The starting design is a nanobody modelled against a bacterial stress responsive A/B barrel domain. It lays CDR3 along a strand of the target, while CDR2 and part of the framework rest on the neighbouring helical surface. The structures and all effects on binding described here come from prediction, with nothing measured at the bench.

Target sequence: MIKHVVAFRMDKKLSADEKTDAMNKMKSLLEALPPKIDELEAAEVGINFNPTDAAFDVVLTTTHLSKEALGTYAGHPEHLEVLAYIRSVISERIVVDYEVS

Starting nanobody, numbered sequentially rather than by an antibody scheme: QVQLQESGGGLVQAGGSLRLSCAASGSVYGIIDAGWYRQAPGKEREFVAGIFNGRLLLYADSVKGRFTISRDNDTVYLQMNSLKPEDTAVYYCAAEALVKNYPNRSKFYWGQGTQVTVSS

Co-folded model of the target and the binder:
């Protein structure tokens, strides 16, 4: 079992209202992916409530049965369409991939 | 830091062609994804075409078959054929680049935009 964890910072050019709308849209689009992608077992999006200087704004946690399934998810057309939107509203991301024993 | 500069925009008649270029400069390191977005007056910015993981291509339905995205080293291109008045917009280049010495971290960059105007 693989966990893929991605944290995002929103584009600083967005207004407060635009950031809120974008984070909600990211959550909706990402959490709608599991029924569309066999290699994606689960997707959960959290929106940060504590805006410190070190904080990121949004976190995605996905679950996959194998490293191969993670790779297939990463290149899946449904996922790439969501990424095309996400890239338009974020400035930075970080990634941690780990195995669940 | 990565800096992106678009060129090749302009005025063209419907049915015509333009080729947009996006030059990446500065501390160019590990560009992994690149794409084109556009924004018409009074509309939201929309995705046009993208290269993901260096090789996976995606196009918006409205441009599929007419536009081709490609990359040569630090330059990203958008070949636009069979242009329509609906393609009139400011076109923005975007790229994701890895942070040097931090391969799990990336940053996103935008160009200043180039105007494309398609007259009927």

In CDR3, N104, S106 and F108 form backbone hydrogen bonds with the target's V95, R93 and S91, respectively. The binder's E96 and R105 add salt bridges to R93 and E92. In CDR2, F52, L56 and L58 cover the target's helical surface from G75 to R87, and framework residues Y37, F47 and W110 sit around its A84 and S88. Each candidate below is built on the best design so far, called the parent, and compared with it.

The first swap is S106→D, at a CDR3 serine whose backbone bonds to the target's R93. The candidate comes out far behind in the prediction and has no reliable pose. Aspartate might seem a natural partner for arginine, but it is a poor strand former and may disturb the backbone pairing.

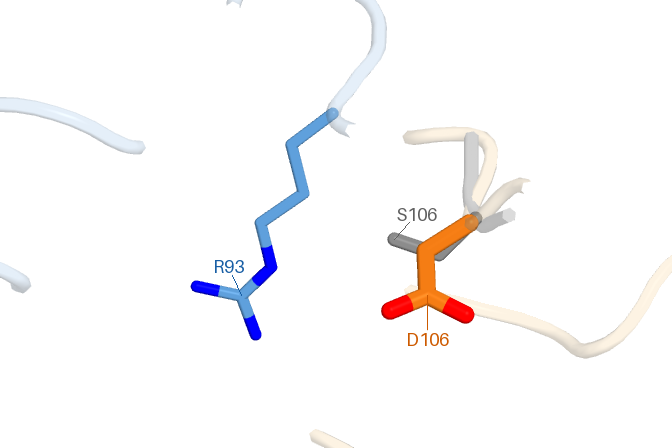
S106→D beside the target's R93, with the old side chain in gray, the new one in orange and target residues in blue. Here and below, any dashes link polar atoms that lie close in one sampled model; the text follows the consensus of the predictions, so the two can differ.

F108→R replaces a CDR3 ring that lies against the target's R87 and I90 through R93. Predicted binding is about the same, so the parent stays. The arginine keeps the backbone bond to S91 and the packing on R87, I90 and S91. It also bonds to R87's backbone, which may offset putting two positive charges close together. An aromatic ring appears dispensable here.

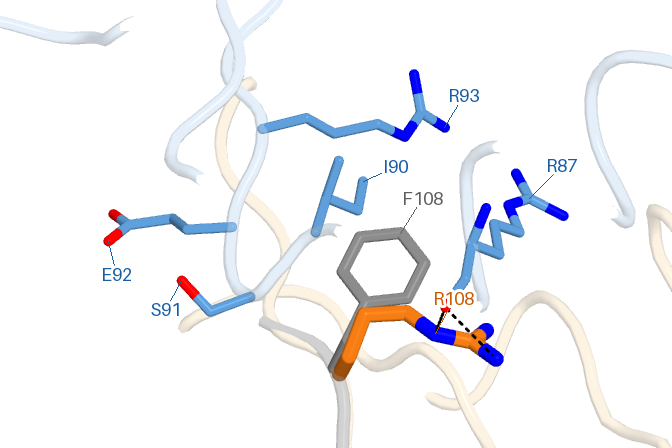
F108→R with target residues R87 and I90 through R93.

F52→L/E96→S/S106→G/F108→I alters the CDR2 ring on the target's L80, L83 and R87, the salt bridge to R93, and the strand residues paired with R93 and S91. It is predicted to bind much worse. No dependable pose emerges, and the loss cannot be assigned to any one swap.

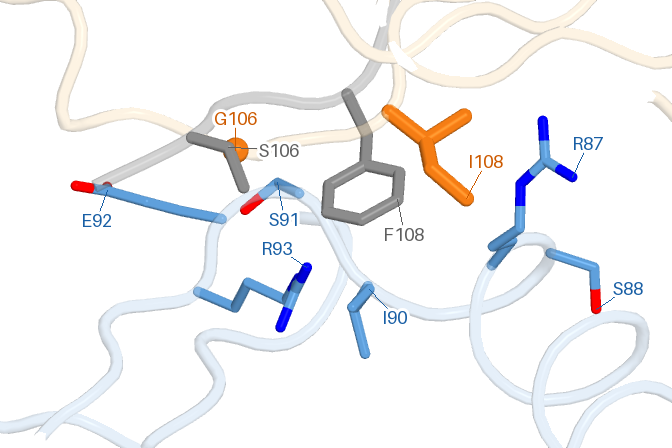
F108→I and S106→G overlaid on the parent's pose, with target residues R87, S88 and I90 through R93.

G50→K adds a long, charged side chain at a CDR2 position with no consistent target contact. The modelled interaction gets much weaker. The lysine only grazes the target's L80 and L83, and the binder's F52 comes off R87. A charge beside these leucines probably disrupts the packing while gaining little.

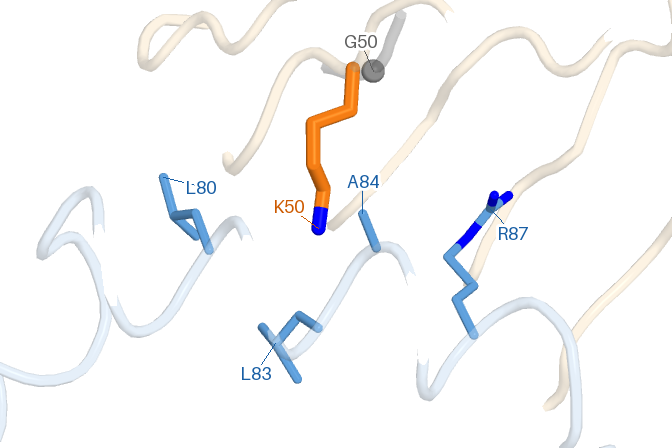
G50→K near the target's L80, L83, A84 and R87.

S106→T adds just a methyl group to the serine paired with the target's R93. This is expected to reduce affinity. The backbone bond survives, so the contacts do not explain the loss, though the position may be sensitive to side-chain shape.

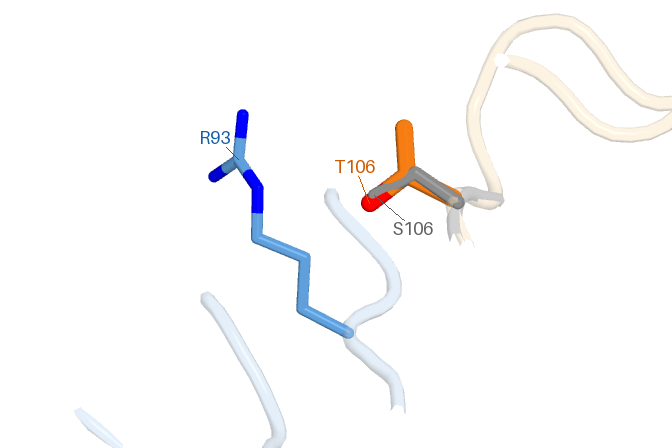
S106→T next to the target's R93.

Y102→E changes a CDR3 tyrosine that has no steady contact with the target. The candidate comes out ahead in the prediction and becomes the parent. The glutamate makes no steady contact either, so any explanation is indirect, perhaps involving the loop's conformation or overall charge.

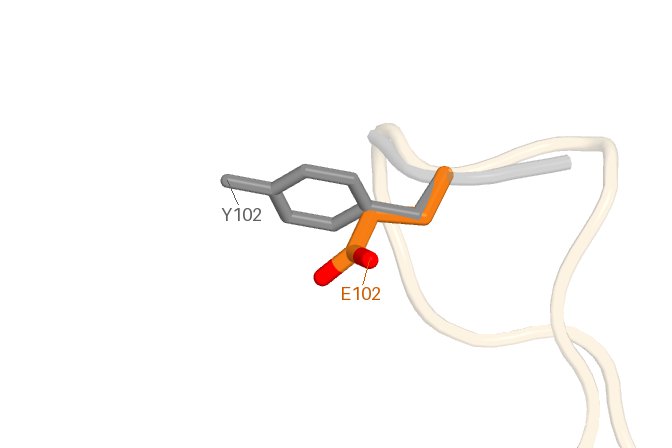
Y102→E, with no target residue close enough to be drawn.

E96→L removes the CDR3 glutamate that forms a salt bridge with the target's R93. The swap is expected to hurt. Leucine merely brushes R87 and R93, while the binder's F52 loses R87 and its F108 loses E92 and R93. In these surroundings, leucine seems to pack too loosely to make up for the charge pair.

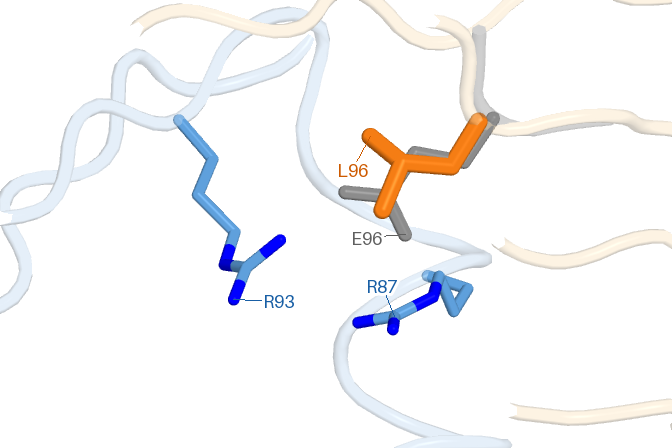
E96→L with the target's R87 and R93.

A34→V/L56→F/E96→D/N104→T spans all three CDRs. In the parent, A34 skims the target's R87, L56 rests on G75 and L80, E96 pairs with R93, and N104 bonds to V95. Predicted binding is essentially unchanged, and the swaps are not kept. V34 has no steady contact, F56 extends to A74, D96 retains the salt bridge and T104 the backbone bond. The binder's D33 also gains a salt bridge to R93. The main interactions survive, although small gains and losses could be cancelling.

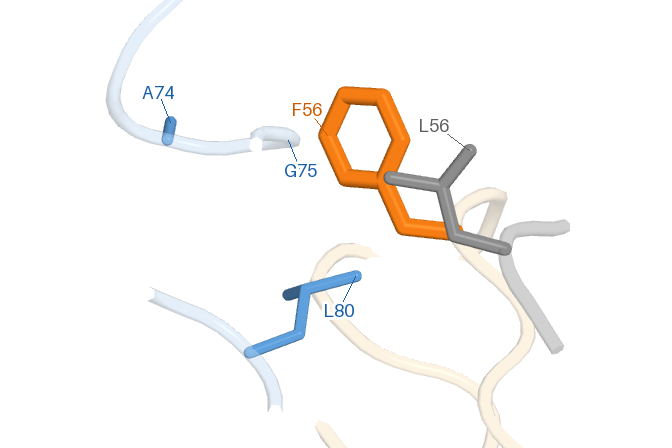
L56→F beside the target's A74, G75 and L80.

F52→H/L58→Y/E96→Q/N104→Y changes the CDR2 residues covering the target's helix around L80, along with the partners of R93 and V95. The prediction puts it far behind. Y58 gains a hydrogen bond to R87, but H52 touches only L80 and L83, Q96 scarcely reaches R93, and Y104 loses V95. The binder's L56 also leaves L80. Both the helix and the strand lose contacts, so no single cause stands out.

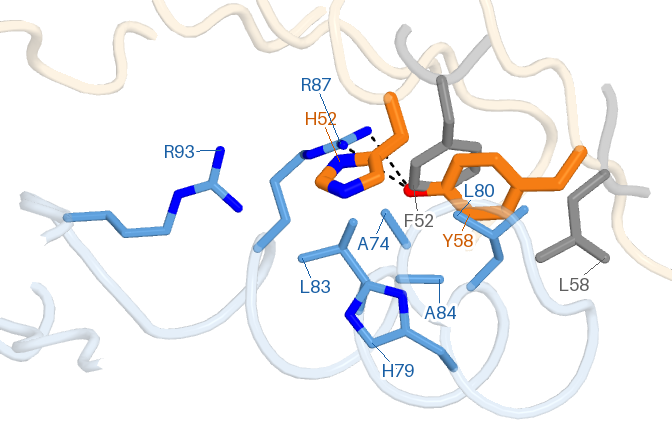
F52→H and L58→Y with target residues including L80, L83, A84 and R87.

K107→R modifies a CDR3 lysine lying against the target's E92. It makes no appreciable difference in the prediction, and the parent is retained. Arginine keeps the packing and adds a salt bridge to E92. That pair may be worth little because the binder's R105 already engages the same glutamate.

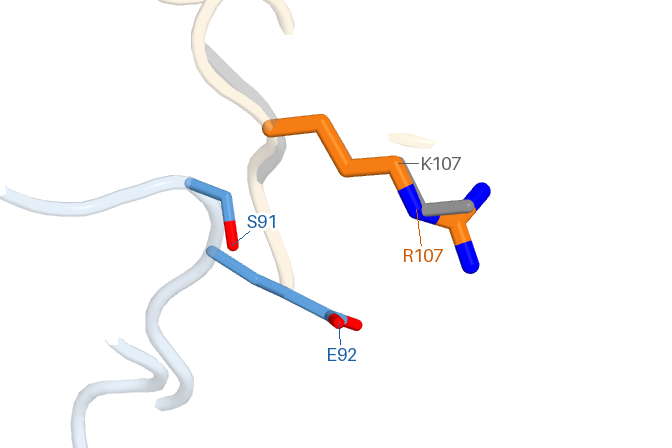
K107→R near the target's S91 and E92.

F52→L/L56→V/L58→R/N104→I reworks the CDR2 patch over the target's G75, L80, E81 and nearby helix residues, plus the position bonded to V95. A large drop in affinity is expected, and the model cannot place the binder with confidence. Shrinking two hydrophobic side chains and charging a third plausibly undermines the patch, though N104→I may contribute.

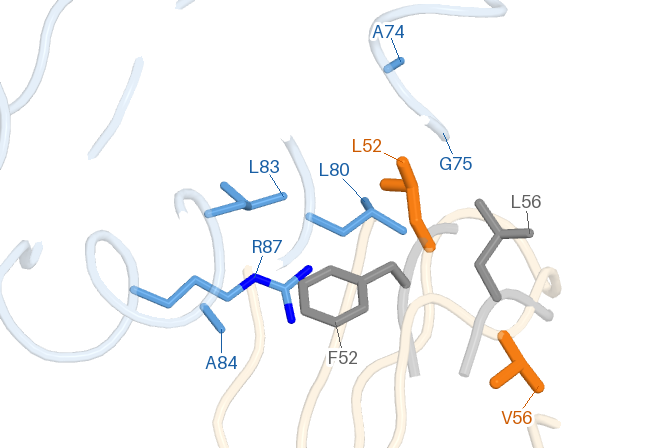
F52→L and L56→V with the target's A74, G75, L80, L83, A84 and R87.

F52→I changes only the ring that spans the target's L80, L83, A84 and R87. This candidate is predicted to bind worse. Isoleucine holds on to L80 alone, and the binder's L56 slips off G75. Hydrophobicity by itself seems insufficient, with the reach and flat shape of phenylalanine probably mattering too.

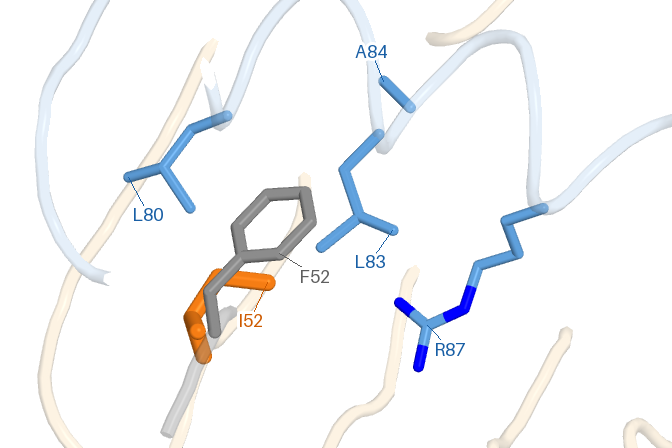
F52→I against the target's L80, L83, A84 and R87.

D33→N/F52→M/N104→G/F108→D replaces the CDR1 aspartate, which in this parent forms a salt bridge with the target's R87. It also changes the ring on the helix and the residues bonded to V95 and S91. The modelled interaction weakens sharply, leaving no trustworthy pose. Losing a charge pair and both rings could explain it, but the effects cannot be separated.

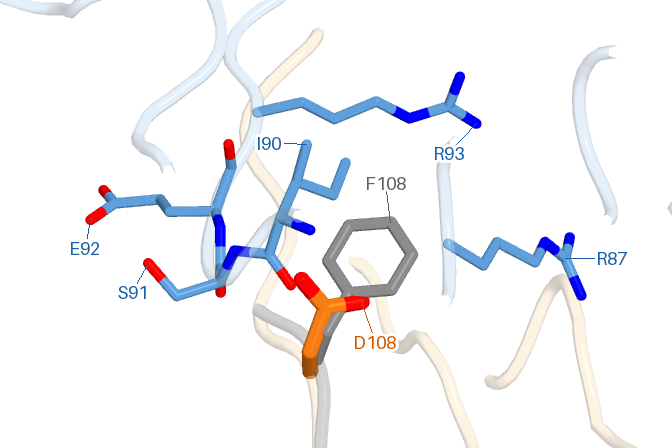
F108→D overlaid on the parent's pose, with target residues R87 and I90 through R93.

In I32→V/F52→Y/N104→E/S106→Y, the CDR1 isoleucine barely reaches the target's R93, F52 covers the helix, and the other two pair with V95 and R93. The set is expected to hurt badly, and its pose is uncertain. It includes two positions where single swaps were already unfavourable, 52 and 106, making them reasonable suspects.

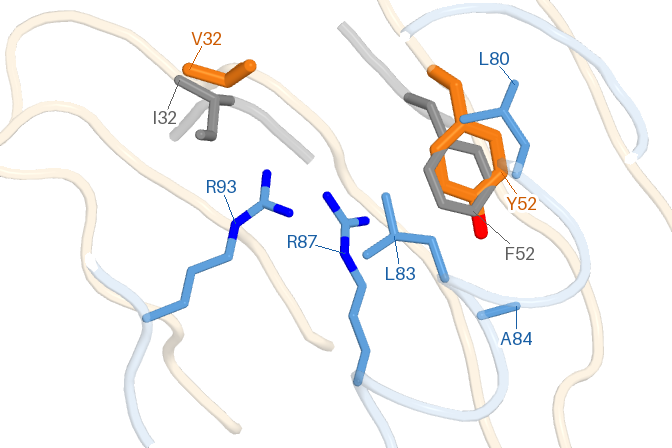
F52→Y and I32→V with the target's L80, L83, A84, R87 and R93.

F52→Y/E96→W/S106→Q/F108→V changes the ring on the helix, both partners of the target's R93, and the ring beside I90. The candidate is predicted to bind far worse. Yet new contacts appear: Y52 bonds to L80's backbone, W96 spreads from L83 to R93, and Q106 adds a hydrogen bond to R93, while V108 keeps its bond to S91. The salt bridges from binder positions 33 and 96 are both gone, which may matter, and the extra contacts evidently do not guarantee a better fit.

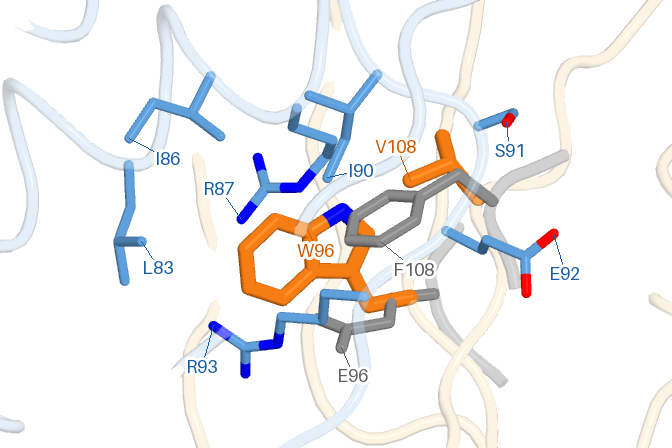
F108→V and E96→W with the target's L83, I86, R87 and I90 through R93.

D33→Y/I51→E/N104→Q/S106→L replaces the salt-bridge partner of the target's R87, a CDR2 residue that grazes R87, and the residues paired with V95 and R93. It falls well behind in the prediction, with no convincing pose. The missing aspartate and the change at 106 are both plausible causes, but neither is isolated.

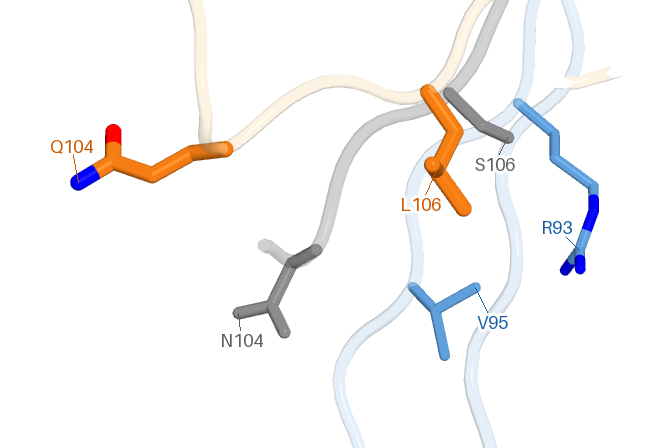
S106→L and N104→Q alongside the target's R93 and V95.

N53→L swaps a CDR2 asparagine that makes no lasting target contact. This is expected to enhance affinity, and the candidate takes over as parent. Leucine packs against the target's A74, probably widening the hydrophobic patch while leaving the neighbouring F52 to do its job.

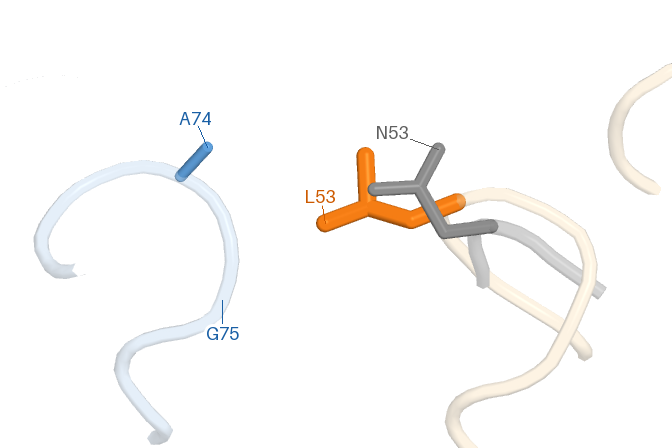
N53→L near the target's A74 and G75.

E96→L now removes the salt bridge to the target's R93 in the parent carrying L53. The modelled interaction gets weaker. Leucine does pack on R93, but the binder's A34 loses a backbone hydrogen bond to R87, and its F108 loses I90 and E92. As before, the swap seems to unsettle the phenylalanine at 108.

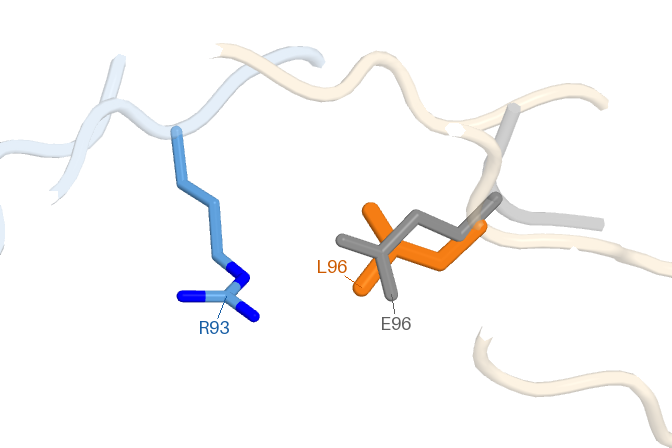
E96→L beside the target's R93.

A34→I/E96→L/K107→R/F108→I changes the residue whose backbone bonds to the target's R87, the salt-bridge partner of R93, the lysine on E92, and the ring lying across R87 and I90 through R93. The candidate is predicted to bind better and becomes the parent. I34 has no steady contact, L96 packs on both R87 and R93, and R107 forms a salt bridge with E92. I108 keeps R87, I90 and the backbone bond to S91. Elsewhere, the binder's Y37 gains packing on A84 and its R105 on E92. Leucine at 96 may fit better beside a smaller residue at 108, but the gain belongs to the whole set.

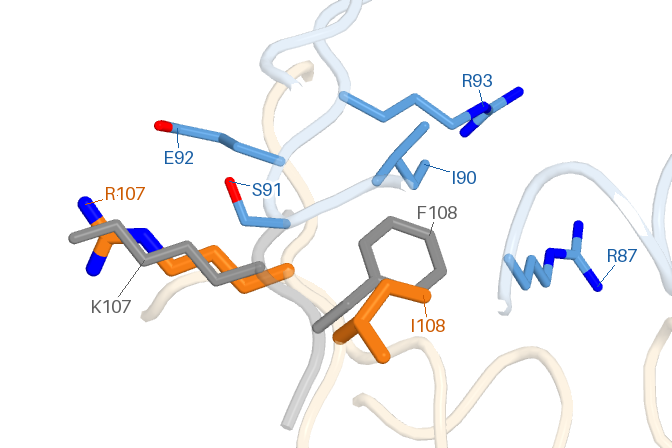
F108→I and K107→R with target residues R87 and I90 through R93.

That candidate is the best overall, carrying A34→I/N53→L/E96→L/Y102→E/K107→R/F108→I. Its interface is modelled with confidence, and it is predicted to bind far better than the starting design.

Final nanobody: QVQLQESGGGLVQAGGSLRLSCAASGSVYGIIDIGWYRQAPGKEREFVAGIFLGRLLLYADSVKGRFTISRDNDTVYLQMNSLKPEDTAVYYCAALALVKNEPNRSRIYWGQGTQVTVSS

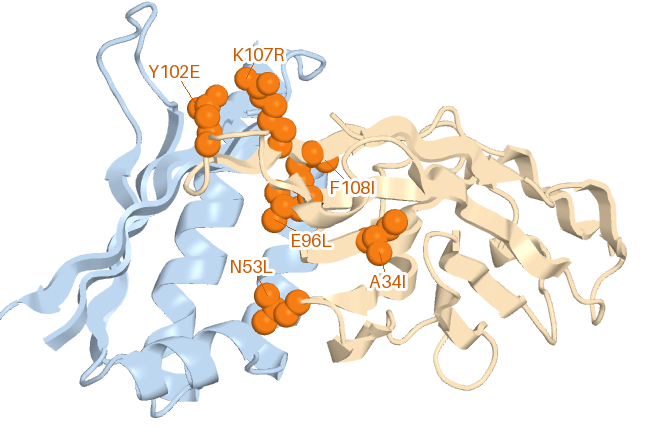
The whole final complex, with the target in pale blue, the binder in pale orange and side chains that differ from the start as orange spheres.

On the target's helical surface, the predictions favor hydrophobic cover from A74 to A84. That means phenylalanine at binder position 52 and leucines at 53, 56 and 58, with Y37, F47 and W110 resting around the target's A84 and S88. Every candidate that replaces F52 falls behind, as does the one putting lysine at 50. The best design also keeps D33 paired with the target's R87, although that aspartate is never changed alone.

Along the strand, the predictions favor preserving the backbone bonds from binder positions 104, 106 and 108 to the target's V95, R93 and S91. Serine is the preferred residue at 106, where even threonine is costly. Position 108 is more forgiving, accepting arginine alone or isoleucine in combination. Arginines at 105 and 107 complement the target's E92, though the second brings no predicted gain by itself, and glutamate is preferred to tyrosine at 102 despite making no steady contact. At 96, the predictions favor an acidic partner for R93 while F108 is in place, so avoid introducing leucine there on its own. It comes out ahead only together with I34, R107 and I108.